The target is an N-acetyltransferase domain-containing protein from Deinococcus, possibly a single domain of it.

Target sequence: MYVGFLASTQGGEVVAGAGLLVLEWGPSRGDPQPYRARVVNIWTHPDWRRQGLAREGVLACLDAARQRGVTRLSLGTTAAAQGLYASLGFRGSATEMTLVL

Starting nanobody, numbered sequentially along the chain: QVQLQESGGGLVQAGGSLRLSCAASGSISGIRIMGWYRQAPGKQRELVAAINSQGDIDYANSVKGRFTISRDNAANTVYLQMNSLKPEDTAVYYCNVLARVRRYELTIYWGQGTQVTVSS

Predicted starting complex, target first:
Amino acid sequence: MYVGFLASTQGGEVVAGAGLLVLEWGPSRGDPQPYRARVVNIWTHPDWRRQGLAREGVLACLDAARQRGVTRLSLGTTAAAQGLYASLGFRGSATEMTLVL
Amino acid sequence: QVQLQESGGGLVQAGGSLRLSCAASGSISGIRIMGWYRQAPGKQRELVAAINSQGDIDYANSVKGRFTISRDNAANTVYLQMNSLKPEDTAVYYCNVLARVRRYELTIYWGQGTQVTVSS
């Protein structure tokens, strides 16, 4: 399931976005609720950067996840964005692996 | 809907100070970020400073150390203290607000702007 947030001017111009992907993961040891979520599609129009729009988009995603009873979230980050996500409580992990086919 | 009222602009000599205020009214419970932009004649509008509801602050490099943004959450008012003003600071200063207007919608609101003129 995908939940999208958009930030717009009063004139209707979309200037930022954030997304939450909710995944049916199944219950795990220590966490019986079956959902996980991933924050995706964080972007800000260049003319609107450095106003904290990305931060507010991520906070909206966290709120939506909490409302669904999700307790575990992930995201991928750039080097430039790591400080933002760390300030929101995200922790890096050495155990995640990826494969490009 | 959020309405914004700026005040505090005017004419000041170089090296002087001004304090801008912006009061928000209307549907204020959803306000997430308040801030200031400026636009000089012939230039693009630029961020000056922004503050979120948790007190995190961002400044443009050109104003760091001279300008201070602050927020009174009880009054839904944002302030910009401008010290050591330079002729390059001459611009229309716009109050700006990011607010959650619905569960999945954020909207940006602008004030009408207030003129700041710094004479040499």

Every structure and every verdict on binding here comes from computation, not from experiment.

## Trial 1: position 56

Swapping D to S at position 56, in the binder's CDR2, leaves it about as likely to bind, by the model. The swap removes a negative charge, but neither version has a reliable placement on the target, so there are no contacts to compare. The starting sequence remains the working design.

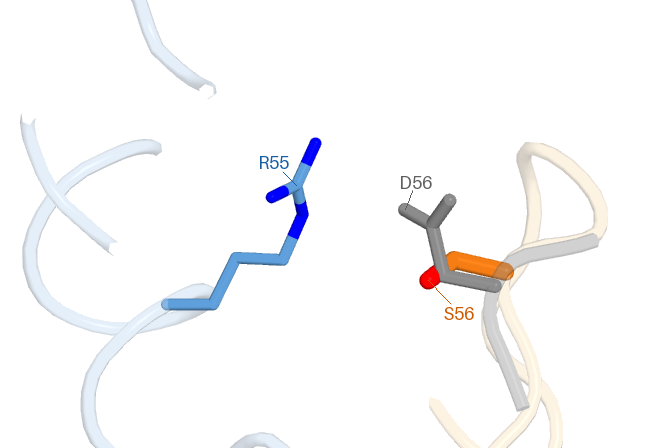
D to S at position 56 near target R55, with the old side chain gray, the new one orange and target residues blue. The close-ups each come from a single predicted structure, whose polar contacts are dashed; the text follows the consensus of the predictions, so the two can differ.

## Trial 2: position 58

With D to N at position 58, also in CDR2, the model finds the nanobody more likely to bind. A credible pose appears, in which N58 grazes the target's loop residues R50 and Q51. The neutral amide can donate hydrogen bonds as well as accept them, which may suit this loop, though such light contact does not fully explain the gain. N58 enters the working design.

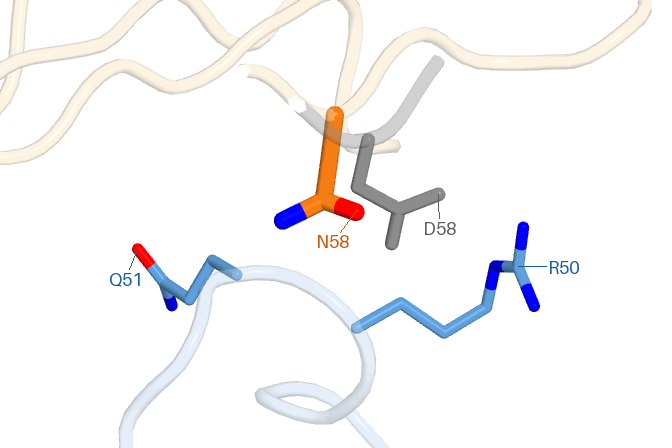
D to N at position 58, beside target R50 and Q51.

## Trial 3: position 32

R to L at position 32, in CDR1, lowers the predicted chance of binding. The arginine lies against E56 on a target helix and forms a salt bridge with it. Leucine cannot pair with that charge, a plausible reason why the pose becomes uncertain. R32 stays.

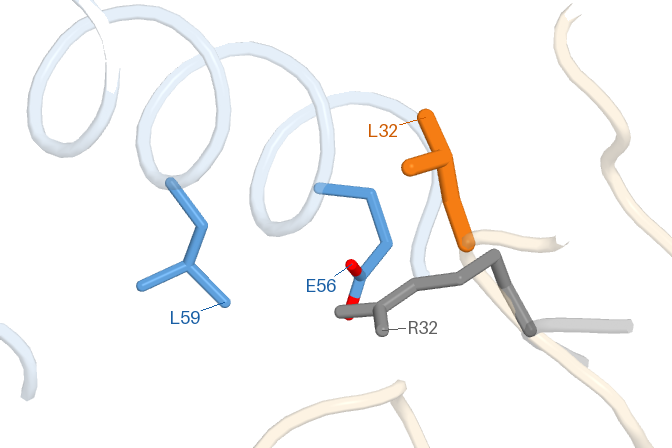
R to L at position 32, with target E56 and L59.

## Trial 4: positions 104 and 107

This trial combines Y to G at position 104 with T to E at position 107, both in CDR3, and the result is less likely to bind, by the model. In the working design, Y104 rests on the target's V3 and F5 and hydrogen-bonds to its L6, backbone to backbone, while T107 rests on target Q10. The variant has no dependable pose. Added flexibility or the new charge could be responsible, and both swaps are dropped.

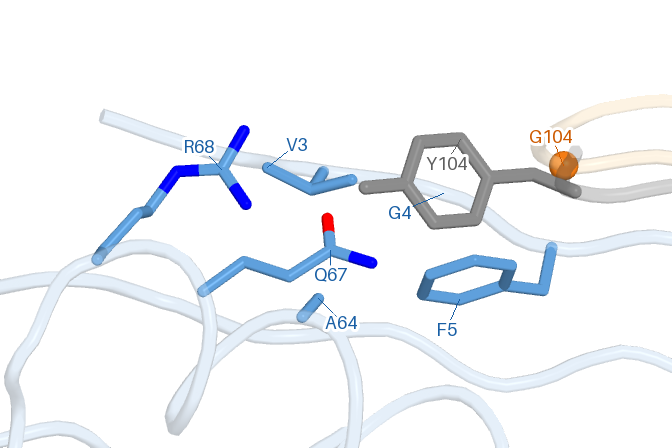
Y to G at position 104, with target V3, G4, F5, A64, Q67 and R68.

## Trial 5: positions 56 and 98

The model rates binding less likely for D to S at position 56 together with L to R at position 98, in CDR3. Binder D56 only brushes target R55, whereas L98 sits against the target's helical L53. After the swaps, the model cannot settle on a pose. A charge placed against leucine is a reasonable suspect, but the serine is untested alone on this working design. Neither is kept.

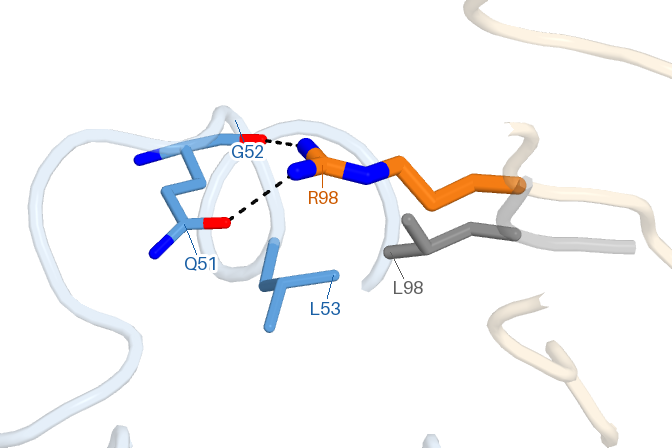
L to R at position 98, with target Q51, G52 and L53.

## Trial 6: position 106

L to F at position 106, in CDR3, makes the nanobody far more likely to bind, by the model. The leucine contacts target A7, and its backbone hydrogen-bonds to that of target L6 and S8. Phenylalanine preserves this strand pairing and also reaches the target's F5 and A60. The ring probably fills a hydrophobic space between strand and helix, outweighing a lost hydrogen bond from binder N96 to target Q51. F106 is carried forward.

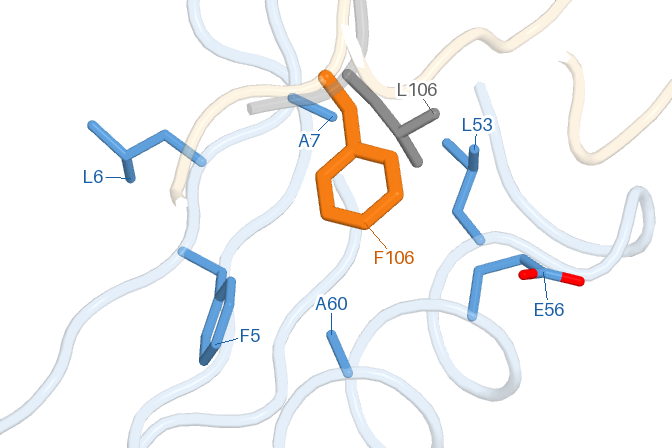
L to F at position 106, among target F5, L6, A7, L53, E56 and A60.

## Trial 7: position 32

Predicted binding becomes less likely with R to S at position 32. Serine still touches target E56 but cannot form the salt bridge. Binder N52 picks up a hydrogen bond to that glutamate, while binder L47 loses contact with target R50 and binder R103 loses its hydrogen bond to target Q67. Neutral contacts seem a poor substitute for the charge pair, and R32 is retained.

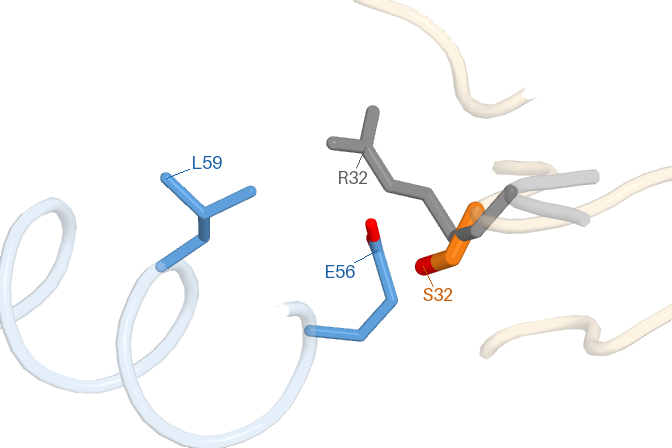
R to S at position 32, with target E56 and L59.

## Trial 8: position 105

After E to P at position 105, in CDR3, the model considers binding far less likely. Proline makes fuller contact with target L6 than the glutamate does, but its rigid ring may distort the segment that pairs with the target strand. Despite new CDR2 contacts with target E56 and L59, binder I33 leaves target G52, and binder L47 leaves target R50 and Q51. The swap is set aside.

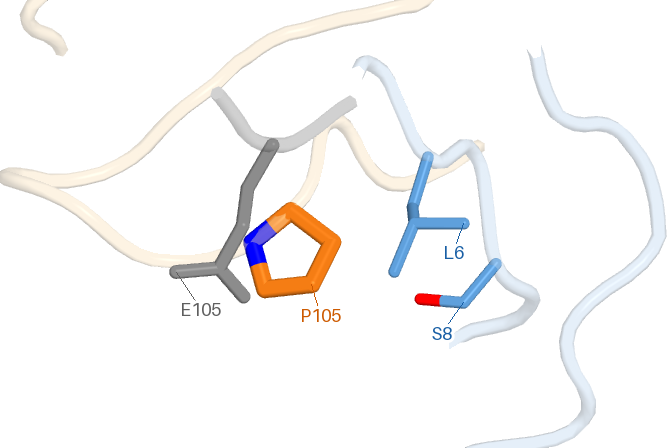
E to P at position 105, beside target L6 and S8.

## Trial 9: position 32

R to L at position 32, now in the design carrying F106, is far less likely to bind, by the model. Again the salt bridge to target E56 is removed and no trustworthy pose remains. The improved CDR3 apparently cannot make up for that loss, so the arginine stays.

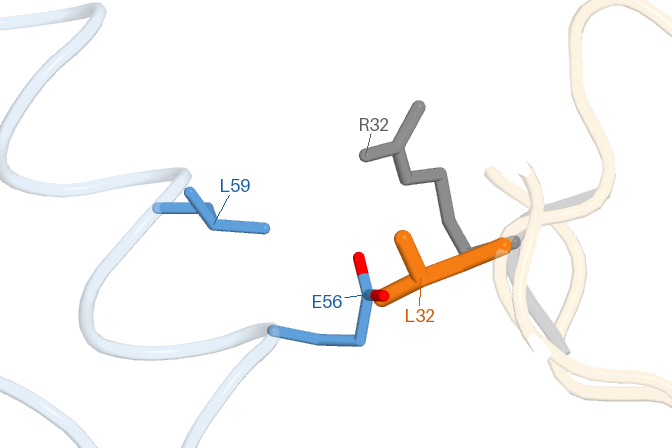
R to L at position 32, with the variant laid onto the earlier pose beside target E56 and L59.

## Trial 10: position 108

Changing I to W at position 108, in CDR3, sharply reduces the predicted likelihood of binding. The isoleucine nestles against target W48 while its backbone hydrogen-bonds to target S8. With tryptophan the placement is uncertain, perhaps because the indole is too bulky to fit while the backbone stays paired. The working design is unchanged.

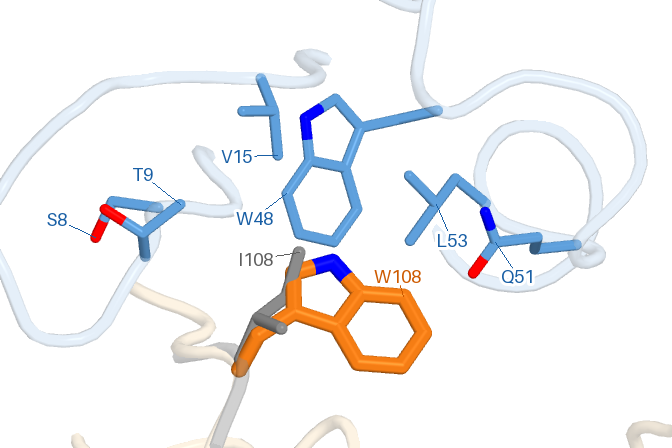
I to W at position 108, with target S8, T9, V15, W48, Q51 and L53.

## Trial 11: positions 96 and 98

Pairing N to I at position 96 with L to G at position 98, both in CDR3, gives a design the model finds less likely to bind. Either residue at 96 only skims target W48 and Q51, but glycine gives up the leucine's packing on target L53 and E56. Contacts shift elsewhere too: binder R100 and R103 gain salt bridges to target E56 and D63, while binder D56 loses one to target R55. The missing leucine may matter most, though its effect is not isolated. Both swaps are discarded.

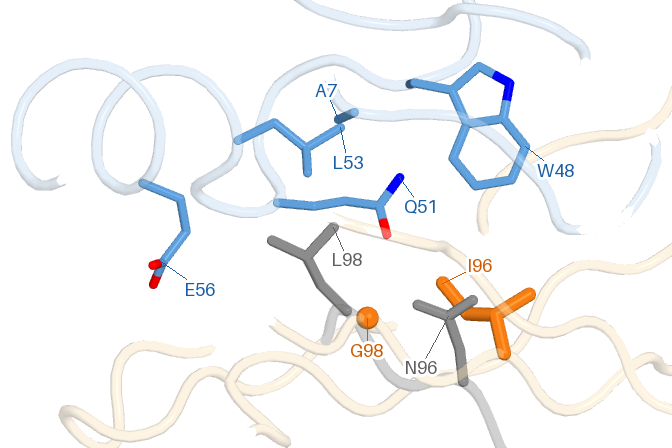
N to I at position 96 and L to G at position 98, with target A7, W48, Q51, L53 and E56.

## Trial 12: positions 96 and 103

For N to T at position 96 plus R to K at position 103, in CDR3, binding is far less likely, by the model. N96 lightly touches target W48 and Q51, and R103 hydrogen-bonds to target Q67 despite the like charge of target R68 nearby. Neither replacement holds a consistent contact. Lysine may lack arginine's reach, but the loss cannot be assigned to either swap, and neither is adopted.

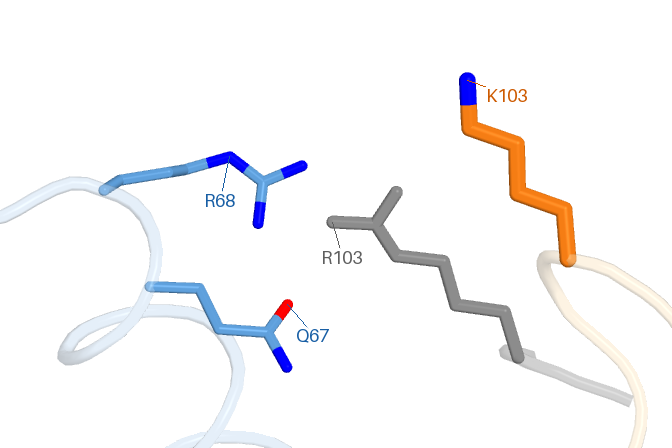
R to K at position 103, near target Q67 and R68.

## Trial 13: positions 105 and 108

E to L at position 105 and I to L at position 108 together raise the modelled chance of binding. L105 lies against target L6, which the glutamate hardly reaches, and L108 preserves the backbone bond to target S8 and the contact with W48. Leucine plausibly offers a nonpolar partner for L6 without proline's backbone constraint. The credit belongs to the pair, and both join the working design.

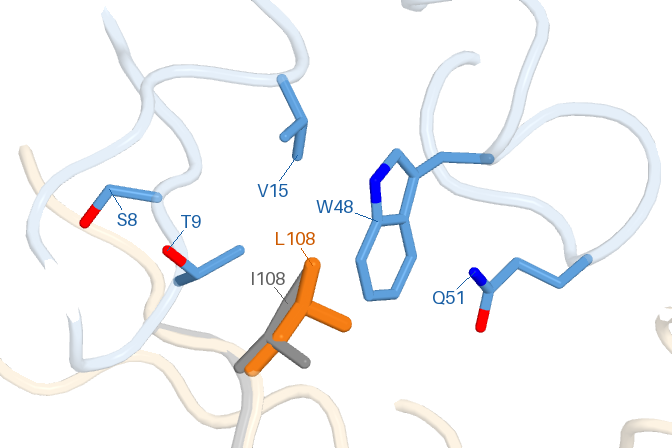
I to L at position 108, with target S8, T9, V15, W48 and Q51.

## Trial 14: position 106

The model judges F to W at position 106 far less likely to bind. Tryptophan keeps the backbone bonds to target L6 and S8 and the packing on A7 and A60, and adds contact with target F5. These contacts do not explain the drop, though the larger ring may fit awkwardly. F106 remains.

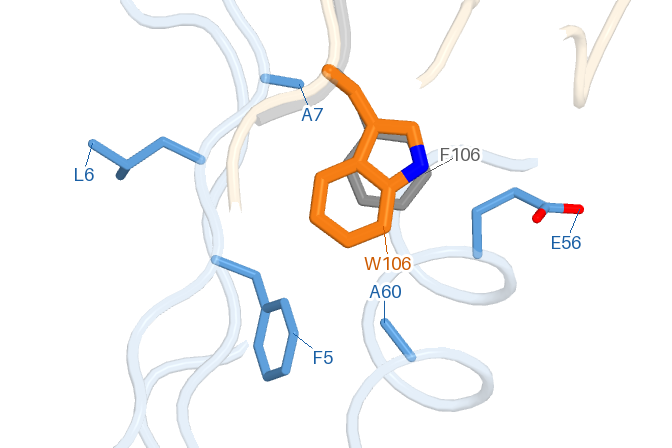
F to W at position 106, among target F5, L6, A7, E56 and A60.

## Trial 15: position 106

Reverting F to L at position 106 leaves the nanobody much less likely to bind, by the model. The strand pairing and the contact with target A7 survive, but leucine falls short of target A60, and binder I33 loses touch with target L53. Together with the tryptophan result, this suggests a space sized for phenylalanine, which is kept.

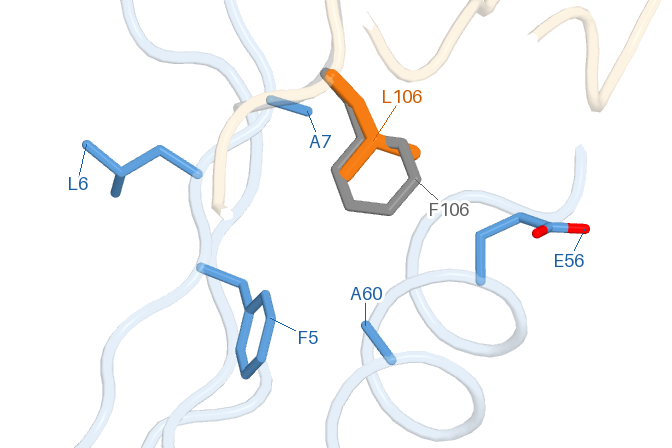
F to L at position 106, among target F5, L6, A7, E56 and A60.

## Trial 16: position 108

With L to P at position 108, the predicted chance of binding falls steeply. Leucine provides a backbone hydrogen bond to target S8 and contact with W48, whereas the proline variant has no reliable pose. Proline lacks a backbone NH and probably disrupts the strand pairing. L108 stays.

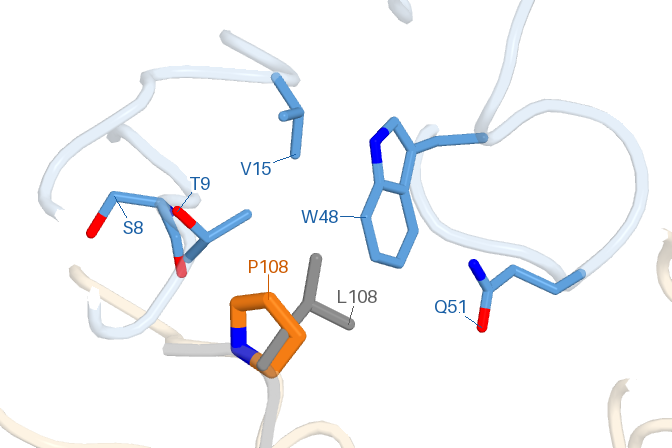
L to P at position 108, with the variant laid onto the earlier pose beside target S8, T9, V15, W48 and Q51.

## Trial 17: position 52

N to L at position 52, in CDR2, is less likely to bind, by the model. The asparagine grazes target R55 and E56, while leucine settles against target G52. Binder S53 and Q54 gain contacts along that helix, but binder I33, A50 and N58 lose theirs with target L53, Q51 and R50, respectively. The leucine may shift CDR2 at its neighbors' expense, and it is not kept.

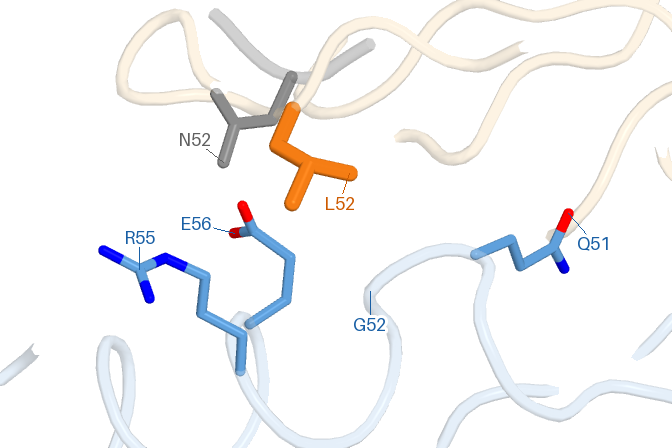
N to L at position 52, with target Q51, G52, R55 and E56.

## Trial 18: position 50

Swapping A to P at position 50, in CDR2, makes binding more likely in the model. Both residues rest on target Q51. Elsewhere, binder I33 and Y37 lose packing on target L53 and Q51, and binder D56 loses its salt bridge to target R55. The contacts therefore do not account for the gain, although proline might stiffen the start of CDR2. P50 goes into the working design.

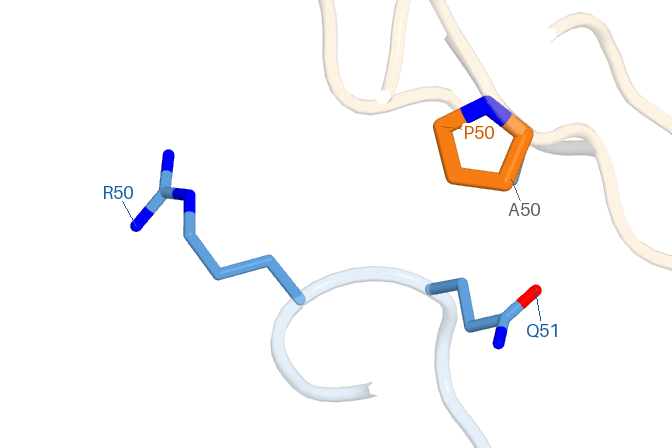
A to P at position 50, beside target R50 and Q51.

## Trial 19: position 104

Y to S at position 104 leaves the nanobody about as likely to bind, by the model. Serine gives up the ring's contacts with target V3 and F5 but keeps the backbone bond to target L6, which suggests that the backbone matters more than the side chain here. With no clear gain, Y104 stays.

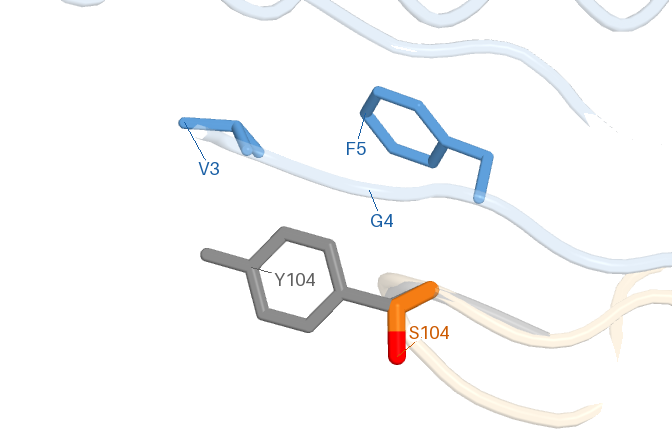
Y to S at position 104, with target V3, G4 and F5.

## The resulting design

The best design is the one from trial 18, carrying P50, N58, L105, F106 and L108. It has a confidently predicted interface and is far more likely to bind than the start, by the model.

Final sequence: QVQLQESGGGLVQAGGSLRLSCAASGSISGIRIMGWYRQAPGKQRELVAPINSQGDINYANSVKGRFTISRDNAANTVYLQMNSLKPEDTAVYYCNVLARVRRYLFTLYWGQGTQVTVSS

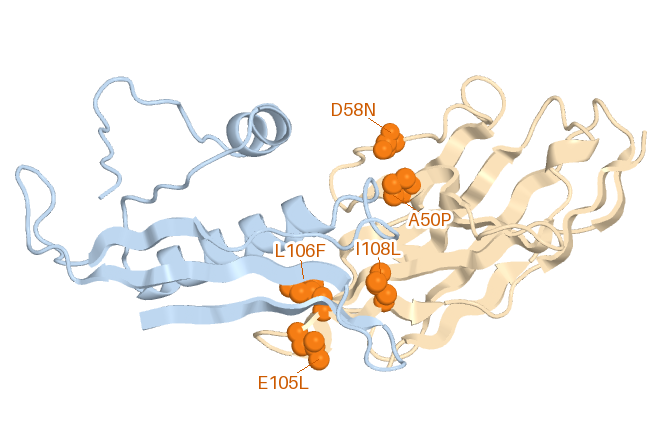
The final complex, with the target pale blue, the binder pale orange and side chains that differ from the start as orange spheres.

## What this target wants

The predictions favor a CDR3 that runs along the target's strand, with the backbone of binder positions 104, 106 and 108 bonded to target L6 and S8. Position 106 does best with phenylalanine, which reaches target A7 and A60. Leucines at 105 and 108, adopted together, meet target L6 and W48, while 104 tolerates serine.

Along the target's helix, the model prefers arginine at binder position 32 for the salt bridge to E56. Binder L98 covers target L53 and is worth keeping, as is R103, though both were changed only alongside other swaps. At the target's R50 and Q51 loop, it favors binder N58, which ends up hydrogen-bonded to R50, and binder P50, resting on Q51. The binder's framework residues Y37, R45, L47 and W110 also contact the target between W48 and Q51, but are untested.

In the binder, the predictions argue against proline at 105 or 108, tryptophan at 106 or 108, leucine at 52 or 106, and removing the positive charge at 32.